A β-sheet poses an awkward chemical problem for a binder: hydrophobic side chains that need covering lie among hydroxyls and backbone groups that need hydrogen-bond partners. The site here, on holo-[acyl-carrier-protein] synthase from Aliivibrio fischeri, is largely such a surface, and the binder is a three-helix miniprotein of 66 residues. All structures, and all gains, losses and ties, are computational estimates rather than measurements.

Target sequence: MAIVGLGTDIAEIERVEKALSRSGDAFAERILSQSEFEIYQELKQKGRFLAKRFAAKEAASKALGTGIAHGVTFHDFTISNDENGKPMLTLSGKALELSQKSHIANIHLTISDERHYAVATVIFES

Starting binder: MSLGEEFRLMADVTERNGGNPGIVAYLREQAREYARIEREDPEMLPVLAQHRKVVAELREKLKAKQ

Predicted complex (target, then binder):
């Protein structure tokens, strides 16, 4: 058992809110998978939600070693919650392919936020 | 203990276990960055505490598997 990837990201909520103001829901759709976008549409604090998902997906892409690049897109990552509210990360597409090559067996996702920032940590364990 | 220190300890365990040098280097970079953040922005301390606990739990699992 080993750590085979780790990434963190800190997203400034105001910067995400400004991007959302400029581009509207199109910006959110670039970041969110379909299931996440459906949740987003129902929310009042859309910017905070989006900043958390942005930070989580950036952290996950860093843990893969690619960033959002080399065929890895934001839509390769989907964040949901289990029955206890714990965030869960699901991989698809190129991200899933890379995770299988790295023999990732367990994904640890932590997301937190405060007034100005959203923070995410992703750890891939074999 | 702080998140920066937990990343540093995780780097040490990873290196001792013969882990990927790129991951060790990244953990040490994260250790320095978060140590700076924790010193300069105390509002971040409660936010980072949950991340620290997760890293610490995984580090203990890595030690227990030795």
């Amino acid at each position: 058992m080993a750590i085979v990837g780790l990434g963190t990201d800190i997203a400034e909520i105001e910067r995400v809110e400004k991007a959302l103001s400029r581009s509207g829901d199109a910006f959110a759709e670039r970041i969110l998978s379909q299931s996440e976008f459906e949740i987003y549409q129902e929310l009042k604090q859309k910017g905070r939600f989006l900043a958390k998902r942005f930070a989580a997906k950036e952290a996950a892409s860093k843990a893969l070693g690619t960033g959002i690049a080399h065929g890895v897109t934001f839509h390769d990552f989907t964040i949901s919650n289990d029955e206890n509210g714990k965030p869960m990360l699901t991989l698809s597409g190129k991200a899933l392919e890379l995770s299988q090559k790295s023999h990732i067996a367990n994904i640890h996702l932590t997301i937190s936020d405060e007034r100005h920032y959203a923070v995410a940590t992703v750890i891939f364990e074999s | 203990m702080s998140l920066g220190e937990e990343f540093r300890l995780m780097a040490d365990v990873t290196e001792r276990n013969g882990g990927n040098p790129g991951i060790v280097a990244y953990l040490r970079e994260q250790a320095r960055e978060y140590a700076r953040i924790e010193r300069e922005d105390p509002e971040m301390l409660p936010v980072l505490a949950q991340h620290r606990k997760v890293v610490a739990e995984l580090r203990e699992k890595l030690k227990a598997k030795q």

Each trial mutates the parent, meaning the best design so far.

Binder V54, on helix 3, only grazes target H108 and T110. Does the V54->L variant outperform the parent in binding the target?

It does, by a large predicted margin, and becomes the parent. L54 rests against target H108, T110 and I123, while binder Q50 gains hydrogen bonds to target T110 and the I111 backbone. The longer leucine probably fills a gap that valine cannot span.

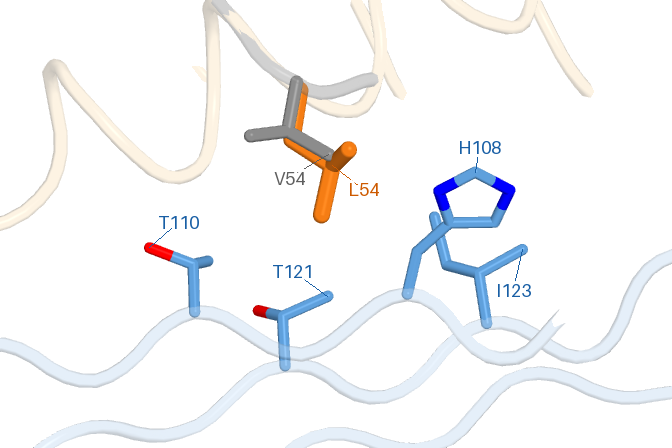
V54->L beside target H108, T110, T121 and I123, with the old side chain gray, the new one orange and target residues blue. Dashes in these pictures mark polar contacts in a single prediction; the discussion ignores those that don't recur across predictions.

Binder Q50, on helix 3, now makes those hydrogen bonds and also touches target S112. Does Q50->P weaken the interaction?

No, the modelled interaction tightens slightly, and the mutation is kept. P50 merely brushes target T110, and binder L54 loses its packing there. These contacts do not explain the gain, particularly as proline usually strains a helix.

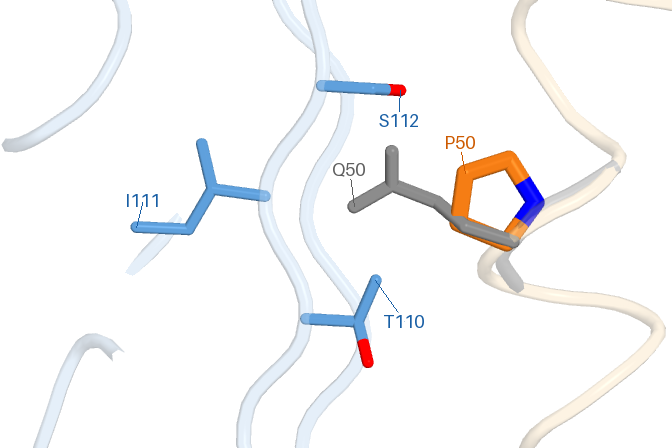
Q50->P beside target T110, I111 and S112.

Binder F7, on helix 1, lies against target L6 and T8. Would the F7->M variant be a stronger or a weaker candidate?

Neither; it seems equivalent in the prediction, so F7 stays. M7 hardly reaches target T8, while binder L58 picks up target I3. The aromatic ring appears dispensable.

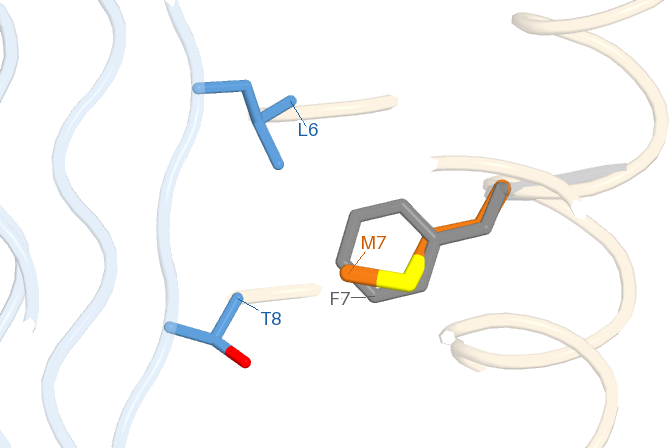
F7->M beside target L6 and T8.

The binder's own M1, in the N-terminal loop, has no lasting contact with the target. Should we expect M1->R to leave binding intact, or change it?

It leaves predicted binding intact, and the parent stands. R1 finds no steady partner either, which likely explains the tie, although binder P50 and L58 gain contacts with target T110 and I3, respectively.

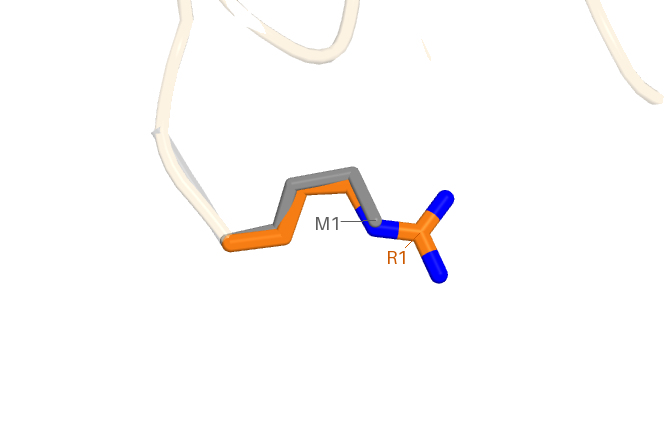
M1->R on the binder, with no target residue near enough to draw.

Binder I37, on helix 2, just reaches target I10. Does the binder bind better with I37->W?

No, computed binding is about the same, and I37 is retained. W37 spreads over target I10, Y117 and V119, and binder Y34 also meets V119. The cost of accommodating so large a ring may offset the extra coverage.

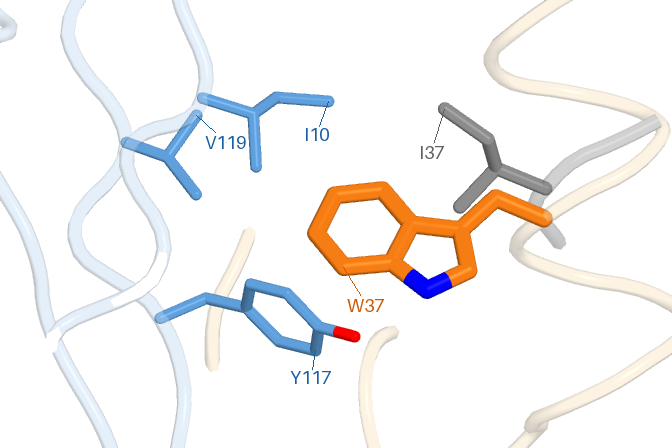
I37->W beside target I10, Y117 and V119.

Binder Q30, on helix 2, hydrogen-bonds to target T8. Is binding impaired by Q30->K?

No, it is predicted to be preserved, and the parent is unchanged. K30 leans on target T8 without the hydrogen bond and brings its positive charge near target K62, while binder F7 slips off T8. The glutamine's bond apparently contributes little.

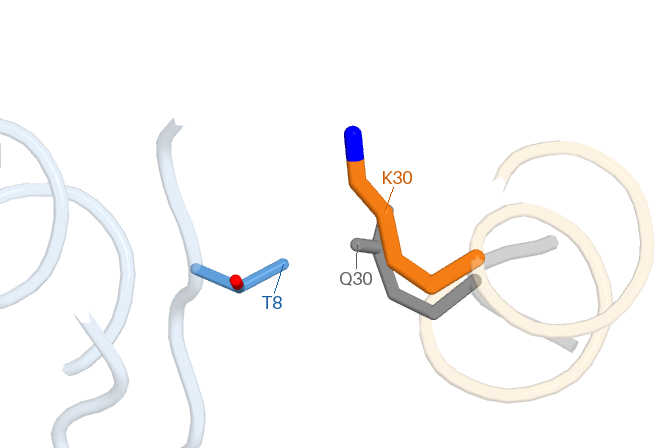
Q30->K beside target T8.

Binder F7 covers target L6 and T8. On helix 3, V47 touches target E114 and hydrogen-bonds through its backbone to S112, while K65 skims target M1. Does a variant combining F7->L, V47->A and K65->Q outperform the parent?

No, its predicted performance is on par, and it is set aside. L7 loses steady contact, A47 keeps the valine's interactions, and Q65 lies against target M1 and hydrogen-bonds to its backbone. Binder M44 settles onto target I10 and Y117. Gains and losses may cancel, or each may be small.

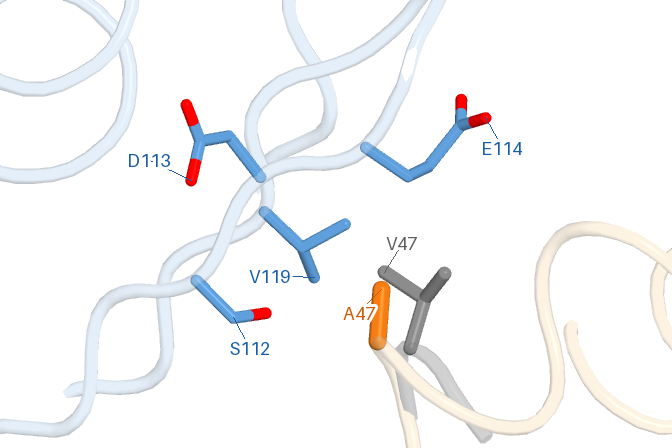
V47->A beside target S112, D113, E114 and V119.

Binder K61, on helix 3, rests on target M1 and forms a salt bridge with target E125. Does K61->I weaken the interaction?

Yes, it weakens the modelled interaction, so K61 stays. I61 makes only glancing contact with target M1, and binder L62 loses its hold on that residue. A shorter, uncharged side chain cannot pair with glutamate, and the lost bridge and packing together are the likely cause.

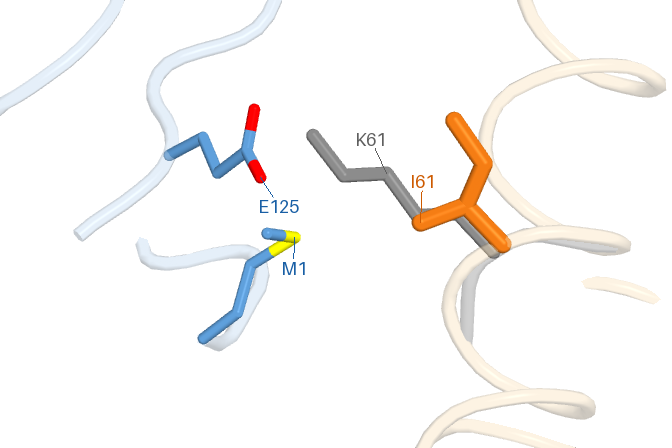
K61->I beside target M1 and E125.

On helix 3, binder M44 lightly touches target E114, Y117 and V119, P50 brushes target T110, and K61 engages target M1 and E125. Would M44->N, P50->Y and K61->L together make a stronger or a weaker candidate?

Far weaker, the prediction suggests, and none is kept. The binder cannot be placed reliably on the target, so there are no new contacts to interpret. Leucine cannot make the lysine's salt bridge, which may contribute, but this trial does not separate the mutations.

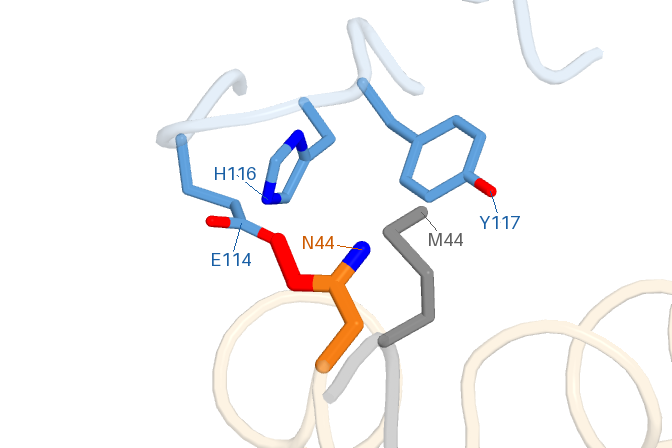
M44->N beside target E114, H116 and Y117, with the parent laid onto the new pose.

Binder V55, on helix 3, sits at the fringe of target I123. Should we expect V55->F to leave binding intact, or change it?

It changes predicted binding, much for the worse, and V55 remains. F55 presses on target L6 and I123, and binder E43 gains a salt bridge with target R115. However, binder Y34 loses its hydrogen bond to target T8, and binder I23 and H51 lose packing against target V4 and T121, respectively. The ring may act as a wedge that disturbs the wider fit.

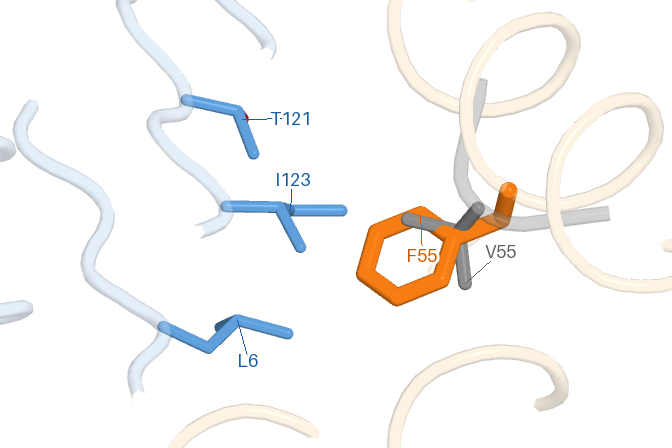
V55->F beside target L6, T121 and I123.

Binder L62, late in helix 3, lies against target M1 and I3. Does the binder bind better with L62->V?

No, computed binding is about the same, and the parent stands. V62 scarcely reaches either residue, but binder L58 gains contact with target I3, perhaps compensating for the shorter side chain.

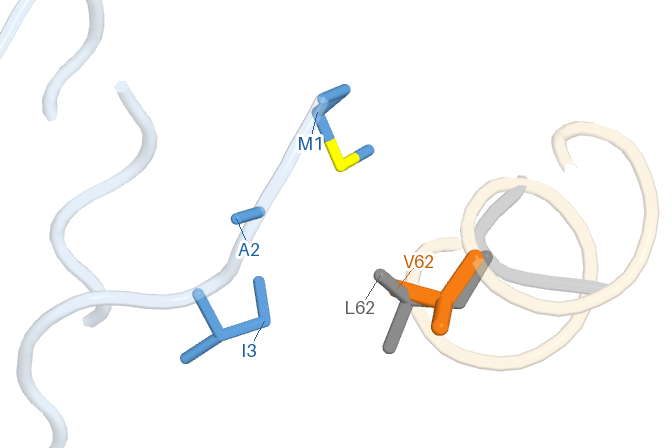
L62->V beside target M1, A2 and I3.

On helix 2, binder I23 touches target V4, and Y26 covers target L6 and G7 while hydrogen-bonding to the T8 backbone. On helix 3, H51 nestles among target T110, I111, V119, A120 and T121, with hydrogen bonds to S112 and T121. Is binding impaired by I23->F, Y26->Q and H51->L together?

Yes, it is predicted to be severely impaired, and the variant is dropped. The binder shifts position: F23 lies along target V4, G5 and L6, Q26 bonds to the backbone of target G65, and L51 touches target T8 and V119. Binder V47 also loses its backbone bond to target S112. Leucine cannot satisfy the hydroxyls that histidine does, and glutamine lacks tyrosine's flat ring, but any of the mutations could drive the loss.

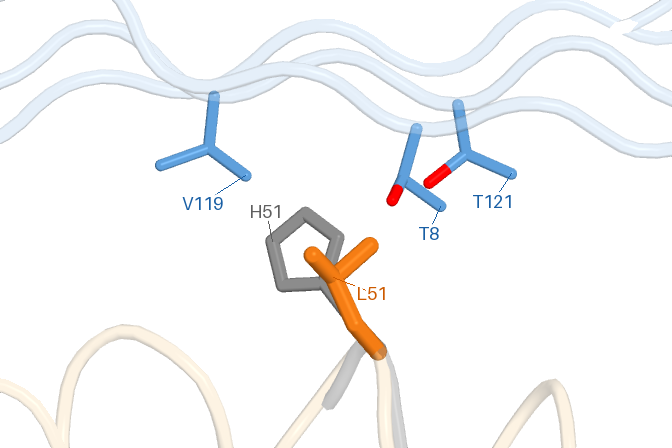
H51->L beside target T8, V119 and T121, with the parent laid onto the new pose.

Binder M10, on helix 1, grazes target L6, which binder L27 covers from helix 2. Binder V47 meets target S112 and E114. Does a variant with M10->L, L27->M and V47->A outperform the parent?

Yes, it is predicted to, and it becomes the parent. L10 and M27 both reach target I3, M27 keeps target L6, and A47 preserves the valine's contacts. Binder M44 gains target I10 and Y117, and P50 gains target T110, though H51 loses packing against target T121. Fuller burial of I3 is a plausible reason, since V47->A also appears in a neutral combination, but no mutation is tested alone.

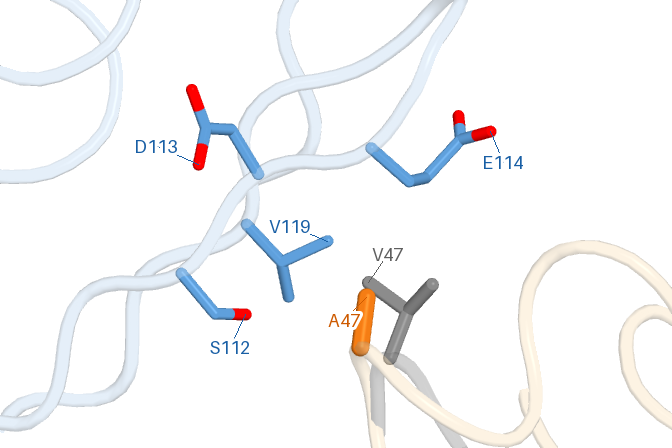
V47->A, made alongside M10->L and L27->M, beside target S112, D113, E114 and V119.

Binder S2, in the N-terminal loop, has no persistent partner on the target. Does S2->T weaken the interaction?

No, the modelled interaction is essentially unaffected, and S2 stays. T2 likewise makes no steady contact, so its added methyl group presumably has nothing to bury.

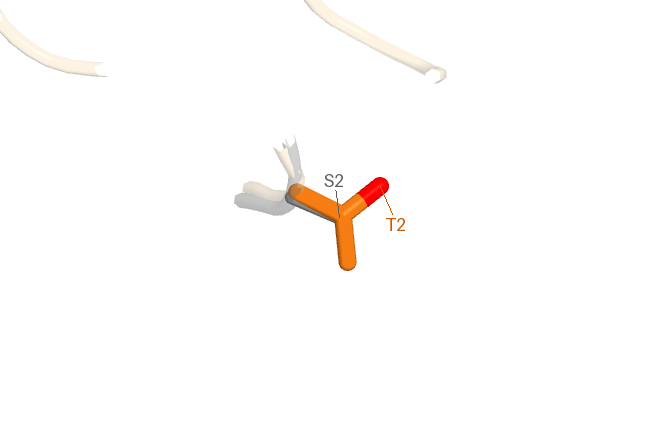
S2->T on the binder, with no target residue near enough to draw.

The best design overall carries M10->L, L27->M, V47->A, Q50->P and V54->L. It has a confidently modelled interface and is predicted to bind far better than the start.

Final binder: MSLGEEFRLLADVTERNGGNPGIVAYMREQAREYARIEREDPEMLPALAPHRKLVAELREKLKAKQ

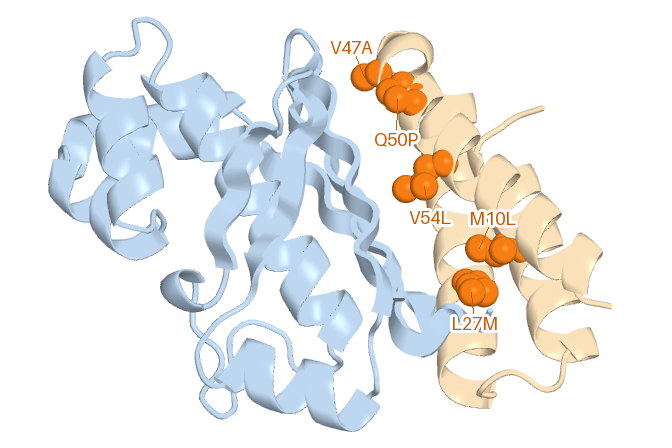
The whole final complex, with the target pale blue, the binder pale orange and side chains that differ from the start as orange spheres.

The predictions favor hydrophobic side chains sized to fit the sheet. The clearest case is leucine at binder position 54, which joins L58 over target H108 and I123. Binder L10 and M27, around target I3, are favored as a set with A47, and proline has a slight, unexplained edge at position 50.

They also favor keeping polar partners within that packing: binder K61 for target E125, binder H51 for target S112 and T121, and binder Y26 for the target T8 backbone, although H51 and Y26 are tested only in combination. Binder positions 1, 2, 7, 30, 37 and 62 tolerate the mutations tried without benefiting. The changes to avoid are a bulky ring at 55, an aliphatic residue at 61, and joint replacement of I23, Y26 and H51 by side chains that give up their fit and hydrogen bonds.